A minibinder against a Bacillota ferredoxin domain protein

The target was a (2Fe-2S) ferredoxin domain-containing protein from Bacillota.

Target sequence: MKTIRVCVGSACHVNGSYKVVKAMNQIIDQRGLGDEVELVGSFCMGKCTEGVAVECDEIIYAASVENVEEVFEKIMGGK

Starting binder sequence: GPPSPGDEVVIRKRGDKVFILMARKGEKTADVIVLDENDNIRTVPVPATVEDLKNDAAVDRIIDEVEAQ

In silico complex, binder last:
Amino acid sequence: MKTIRVCVGSACHVNGSYKVVKAMNQIIDQRGLGDEVELVGSFCMGKCTEGVAVECDEIIYAASVENVEEVFEKIMGGK
Amino acid sequence: GPPSPGDEVVIRKRGDKVFILMARKGEKTADVIVLDENDNIRTVPVPATVEDLKNDAAVDRIIDEVEAQ
């Protein structure tokens, strides 16, 4: 089980984070990965980035609706 | 700001909708963010605590109530 954490509730990226969550869920559904990937929300980790902070295996990515699939590939491509 | 220990965020998917429940430690009201199938966002305040969000059955009841409104 791989856990992807999306930073939500930060003043820096409020609406963008919600859309990233939904886009991540859509990718997980479309690829049939619901039993292999868990998507969780977290209040932000104290850092405003160029995008929505997404964490997996202690690596932090900057995500947006424009690059979320690319971020997902980087996370999953390590396997 | 930085995450506070004890705050809780829960994500649930129901069909084409996504629900994000957010509660802060010490508060008696939580926010439910609803993303519908068209990416419209609405925020629904509900009476709930961090402890409620740790309970799957309570989370399900909260979402049921939000959908019934």

Nothing was measured experimentally; all structures and changes in binding were computed predictions.

Trial 1. The starting binder, the first parent sequence, received Ile20→Leu and Ile33→Arg. Both strand isoleucines had rested against target Tyr18, and Ile20 also against target Val21. Predicted binding was weaker, and the parent sequence was kept. No reliable pose emerged, but a charged arginine may have been a poor substitute for nonpolar packing.

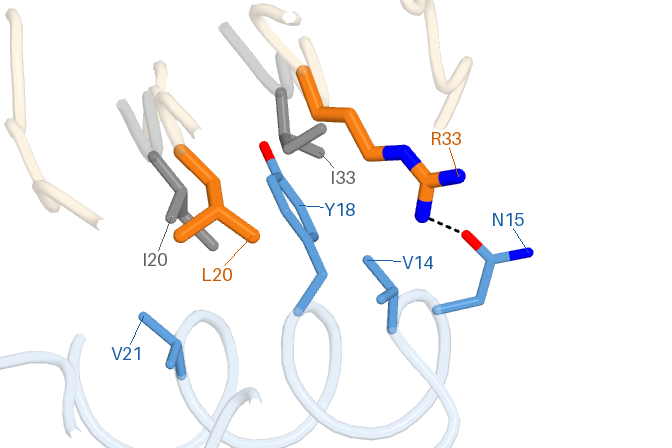
Ile20→Leu and Ile33→Arg near target Tyr18 and Val21, with old side chains gray, new ones orange and target residues blue. Dashes in these pictures mark polar contacts in a single prediction; only those that persist from model to model count as bonds in the text.

Trial 2. Glu8→Ile, Asp36→Glu, Asp39→Trp and Ile41→Met came together. Glu8 had grazed target Phe43, and Ile41 had touched target Asn15, Tyr18 and Lys19. Target Lys22 had formed a backbone hydrogen bond with Asp36 and a salt bridge with Asp39. The variant was predicted to bind more weakly. Its placement was uncertain, though losing the charge pair may have contributed.

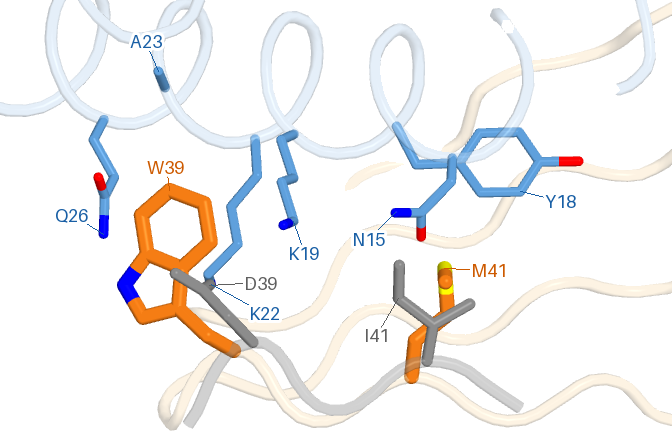
Asp39→Trp and Ile41→Met beside target Asn15, Tyr18, Lys19 and Lys22.

Trial 3. Ile11→Tyr replaced a strand residue lying against target Val21, Val40 and Gly41, and Glu37→Tyr one that skimmed target Lys22. Predicted binding became far weaker. The complex could not be modelled confidently; tyrosine was perhaps too large for the space Ile11 had filled.

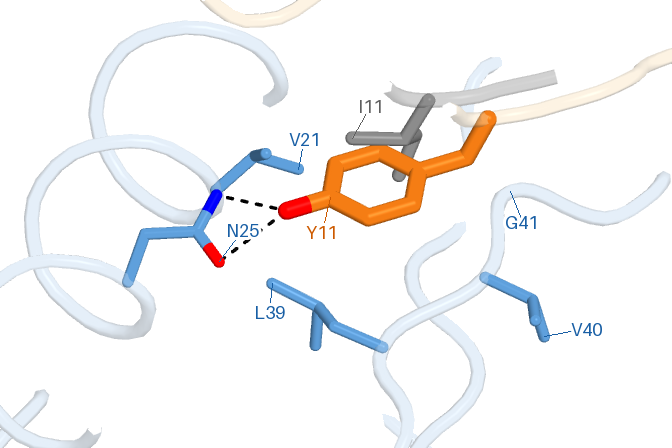
Ile11→Tyr among target Val21, Val40 and Gly41.

Trial 4. Val9→Tyr was paired with Ile11→Val. Val9 had nestled against target Val8, Gly41, Ser42 and Phe43, next to the patch covered by Ile11. Much weaker predicted binding followed, with no dependable pose. Crowding at position 9, reduced packing at position 11, or both could have been responsible.

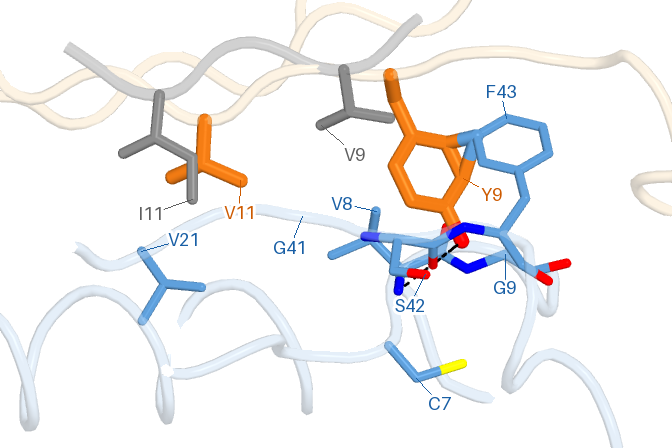
Val9→Tyr and Ile11→Val with target Val8, Val21, Gly41 and Phe43.

Trial 5. This trial combined Val18→Ile, Ile20→Thr, Arg24→Glu and Leu35→Gln. On the target, the old residues had touched, respectively, Lys22; Tyr18 and Val21; Phe43; and Tyr18, Lys19 and Lys22. Binding was predicted to be far weaker. The new contacts were unresolved, but polar threonine and glutamine plausibly spoiled the hydrophobic face covering the target helix.

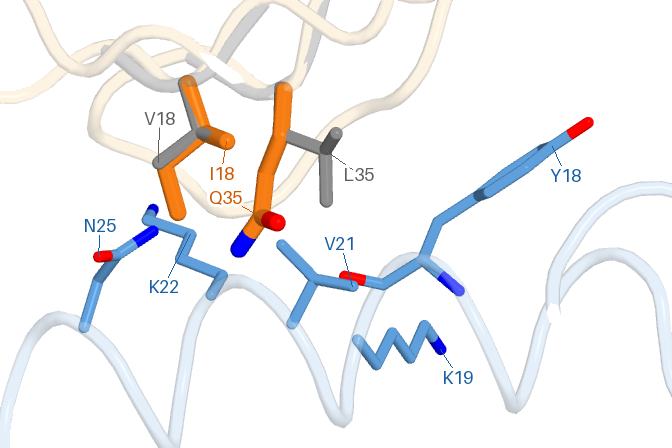
Leu35→Gln and Val18→Ile, overlaid on the parent pose, near target Tyr18, Val21 and Lys22.

Trial 6. Gly1→Trp and Asp16→Gln altered loop residues that had only brushed target Cys44 and Lys22, respectively. Predicted binding was much weaker, and no clear pose was found. Such marginal contacts did not explain so large a loss.

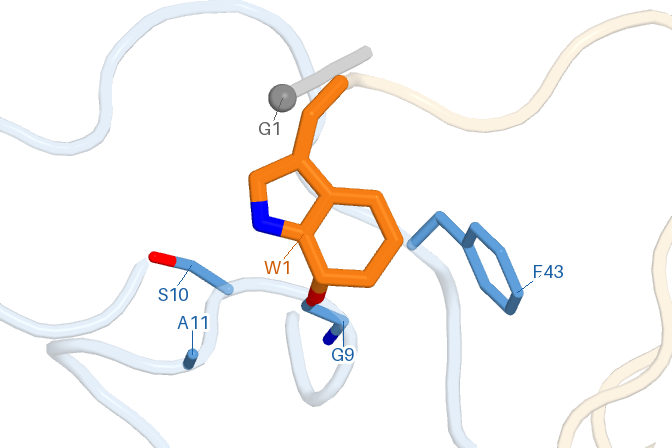
Gly1→Trp near target Gly9, Ser10, Ala11 and Phe43.

Trial 7. Ile20→Thr returned alongside Arg24→Tyr, Glu37→His and Asn38→Gln. Ile20 had contacted target Tyr18 and Val21, Arg24 had met target Phe43, and the other two had scarcely reached target Lys22. The result was far weaker predicted binding, without a trustworthy pose. Threonine probably offered too little nonpolar surface, although it was never tested alone.

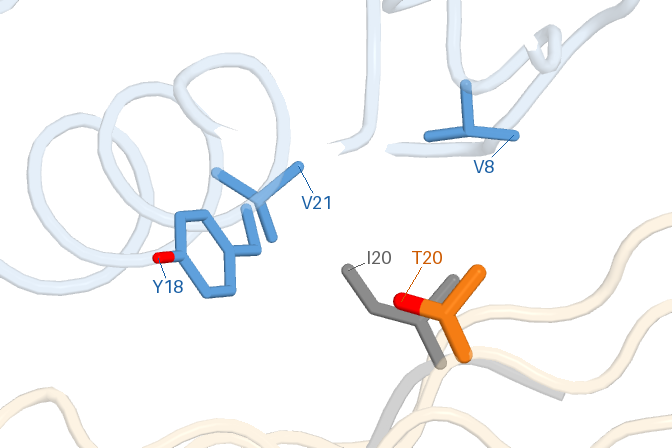
Ile20→Thr facing target Val8, Tyr18 and Val21.

Trial 8. Pro2→Gln changed a residue with no lasting target contact, and Met22→Asn one that had spanned target Val8, Tyr18 and Phe43. Predicted binding weakened. The geometry remained uncertain, but a short, polar asparagine seemed ill suited to that largely aromatic patch.

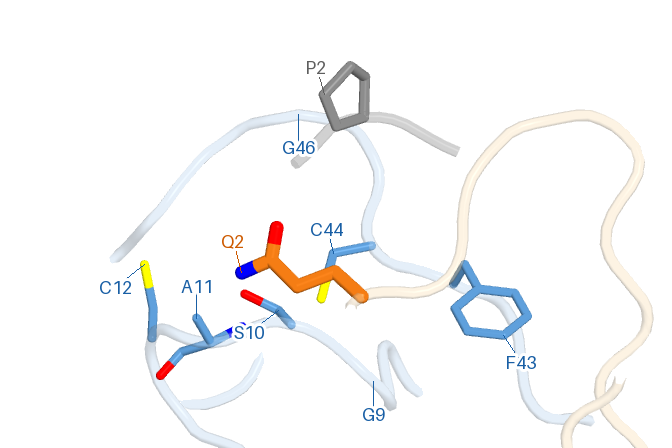
Pro2→Gln, overlaid on the parent pose, near target Ser10, Phe43 and Cys44.

Trial 9. The substitutions were Pro3→Asn, Lys13→Arg, Glu27→Arg and Asp31→Asn. Pro3 had leaned on target Met45 and Lys13 had formed a salt bridge with target Asp29; the others had no regular target partner. Predicted binding was essentially unchanged, so the parent sequence stayed. Asn3 hydrogen-bonded to the backbone of target Phe43, while Arg13 preserved the salt bridge, apparently an even exchange.

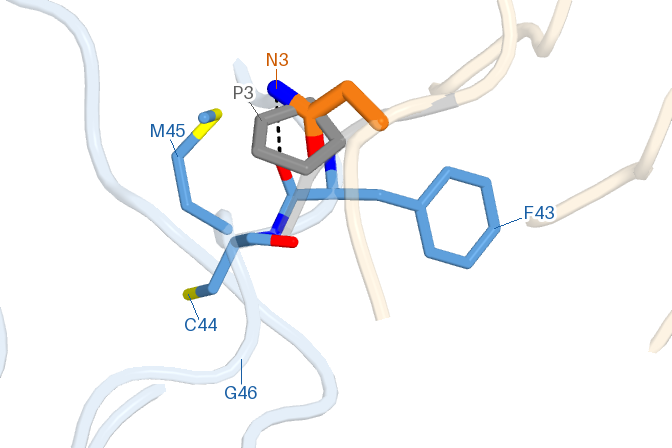
Pro3→Asn beside target Phe43, Cys44 and Met45.

Trial 10. Lys13→Tyr, Ile20→Phe, Met22→His and Asp36→Trp were made together. Lys13 and Asp36 had bonded to target Asp29 and Lys22, while Ile20 and Met22 between them had covered target Val8, Tyr18, Val21 and Phe43. Far weaker binding was predicted, with no settled pose. The lost salt bridge and bulky rings in a close-fitting interface were both plausible causes.

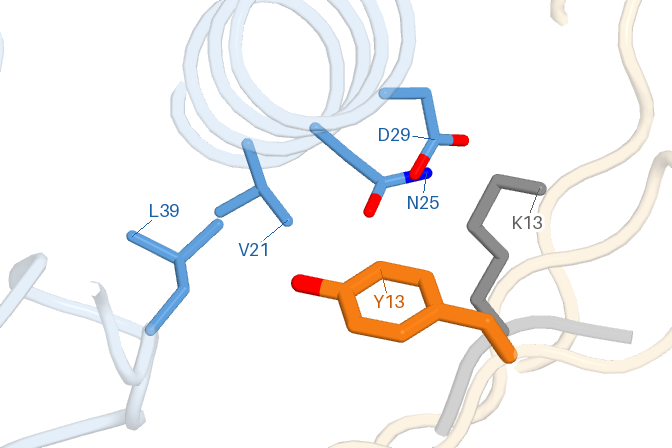
Lys13→Tyr near target Asn25, Asp29 and Leu39.

Trial 11. Gly1→Asp replaced the residue grazing target Cys44, and Ala57→Glu a helix residue without consistent target contact. Predicted binding stayed about level, and neither was retained. The new carboxylates made no steady contact with the target, which probably explained their lack of effect.

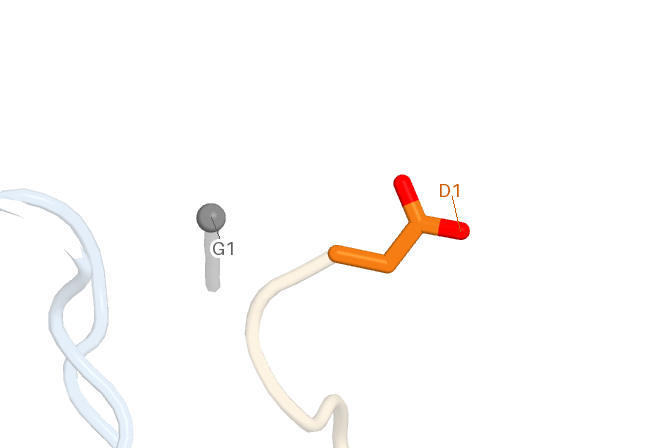
Gly1→Asp, with the parent binder superimposed on the new pose.

Trial 12. Gly1→Thr, Pro2→Leu and Asp16→Trp, at positions with little or no target contact, accompanied Met22→Tyr, at the position touching target Val8, Tyr18 and Phe43. This combination gave weaker predicted binding and could not be placed reliably. Asparagine, histidine and tyrosine at position 22 had all accompanied losses, suggesting a preference for flexible, nonpolar methionine.

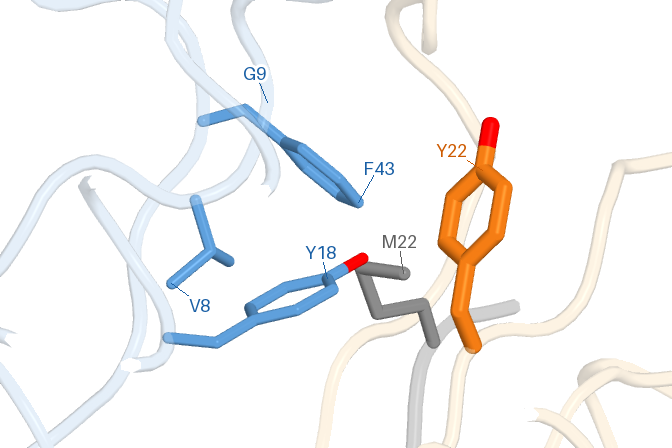
Met22→Tyr with target Val8, Tyr18 and Phe43.

Trial 13. Glu8→Ala, Lys13→Arg, Asp16→Pro and Lys28→Asp were combined. Glu8 and Asp16 had lightly touched target Phe43 and Lys22, Lys13 had paired with target Asp29, and Lys28 had no stable target contact. Predicted binding was far stronger, and this variant became the parent sequence. The pose shifted: Arg13 gave up the salt bridge, hydrogen-bonded to target Asn25 and lay against target Ile28 and Leu39. Binder Gly15 and Pro16 gained backbone hydrogen bonds to that asparagine. Binder Val18 moved from target Lys22 to Val21, and binder Arg24 left target Phe43. Because Arg13 had brought no evident gain in trial 9, proline may have helped by shaping the loop, but no substitution was isolated.

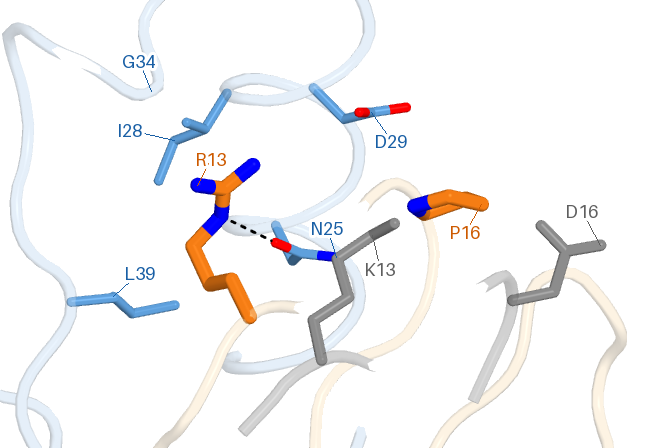
Lys13→Arg and Asp16→Pro near target Asn25, Ile28, Asp29 and Leu39.

Trial 14. Ile33→Met and Ile41→Val changed two residues resting on target Tyr18. Relative to the new parent sequence, predicted binding was weaker. Met33 still reached the tyrosine, but Val41 did not, and binder Leu35 lost touch with target Val21. Valine was probably too short to maintain the packing.

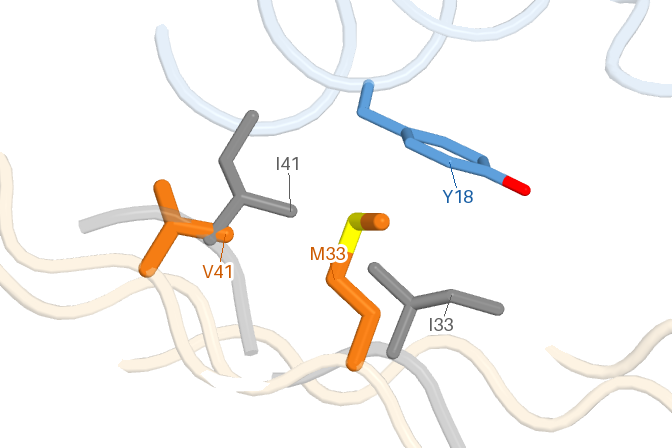
Ile33→Met and Ile41→Val beside target Tyr18.

Trial 15. Pro2→Asp was joined by Val9→Ser. Pro2 had skimmed target Ser10, whereas Val9 had fitted against target Val8, Gly41, Ser42 and Phe43. Predicted binding turned out much weaker. Ser9 still touched target Phe43 and hydrogen-bonded to the backbone of target Gly41, but binder Gly15 and Pro16 lost their bonds to target Asn25. The new polar bond seemingly could not repay the lost packing and loop contacts.

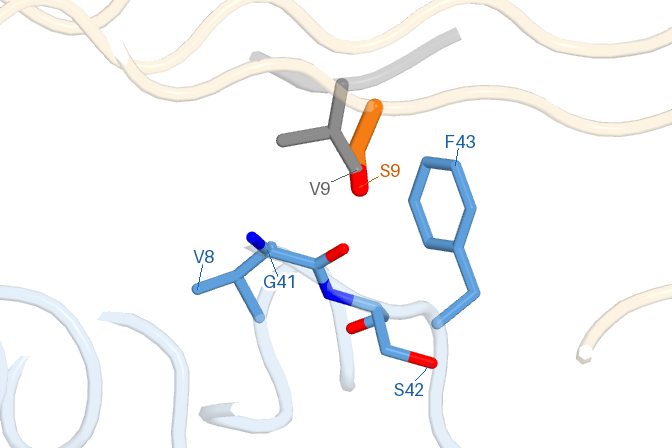
Val9→Ser with target Val8, Gly41, Ser42 and Phe43.

Trial 16. Pro3→Asp and Asn38→Asp introduced acidic loop residues. Pro3 had contacted target Gly9 and Phe43, and Asn38 had made a backbone hydrogen bond to target Lys22. Stronger binding was predicted, and both were kept. Asp3 still touched target Phe43, and Asp38 retained the hydrogen bond. Binder Ile20 replaced Val9 against target Val8, while binder Asp39 lost its salt bridge. Negative charge near target Lys22 may have helped, but the contacts did not clearly explain the gain.

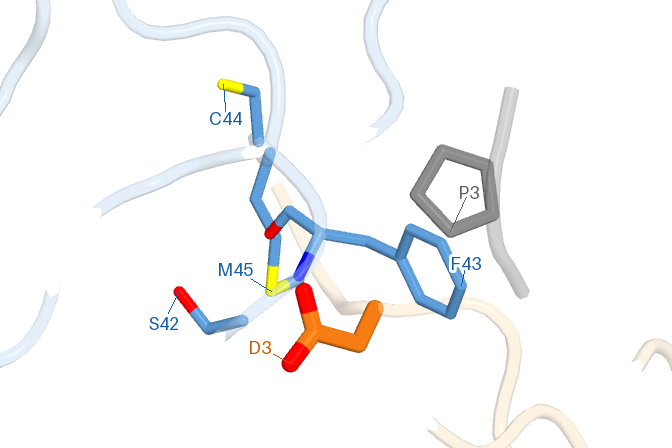
Pro3→Asp near target Phe43 and Met45, with the parent binder superimposed on the new pose.

The best design came from trial 16 and carried Pro3→Asp, Glu8→Ala, Lys13→Arg, Asp16→Pro, Lys28→Asp and Asn38→Asp. Its interface was modelled confidently, and its predicted binding was far stronger than that of the starting binder.

Final binder sequence: GPDSPGDAVVIRRRGPKVFILMARKGEDTADVIVLDEDDNIRTVPVPATVEDLKNDAAVDRIIDEVEAQ

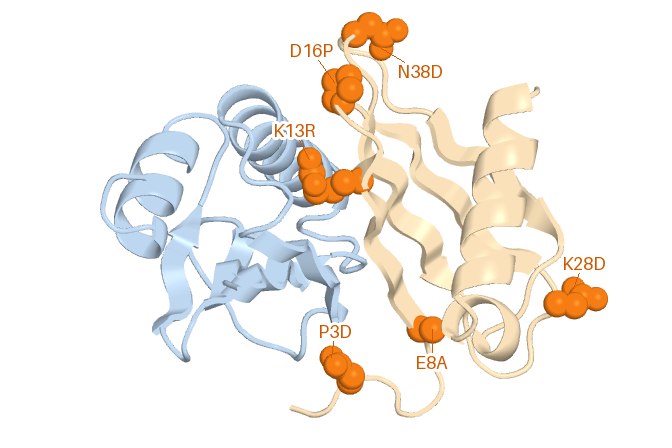
The final complex, with the target pale blue, the binder pale orange and substituted side chains as orange spheres.

The predictions favored a nonpolar binder face over target Val8, Tyr18, Val21 and the strand from Leu39 to Phe43. On the binder, this meant compact valines at 9 and 18, isoleucines at 11, 20, 33 and 41, methionine at 22 and leucine at 35. At the edges, they favored binder Arg13 and a Pro16 loop hydrogen-bonding to target Asn25, and an acidic loop making backbone hydrogen bonds from positions 36 and 38 to target Lys22. Since substitutions came in groups, individual preferences remained inferences. The changes to avoid appeared to be aromatic rings at binder positions 9, 11, 20 and 22, polar groups within the nonpolar face, and shorter side chains at 11 or 41.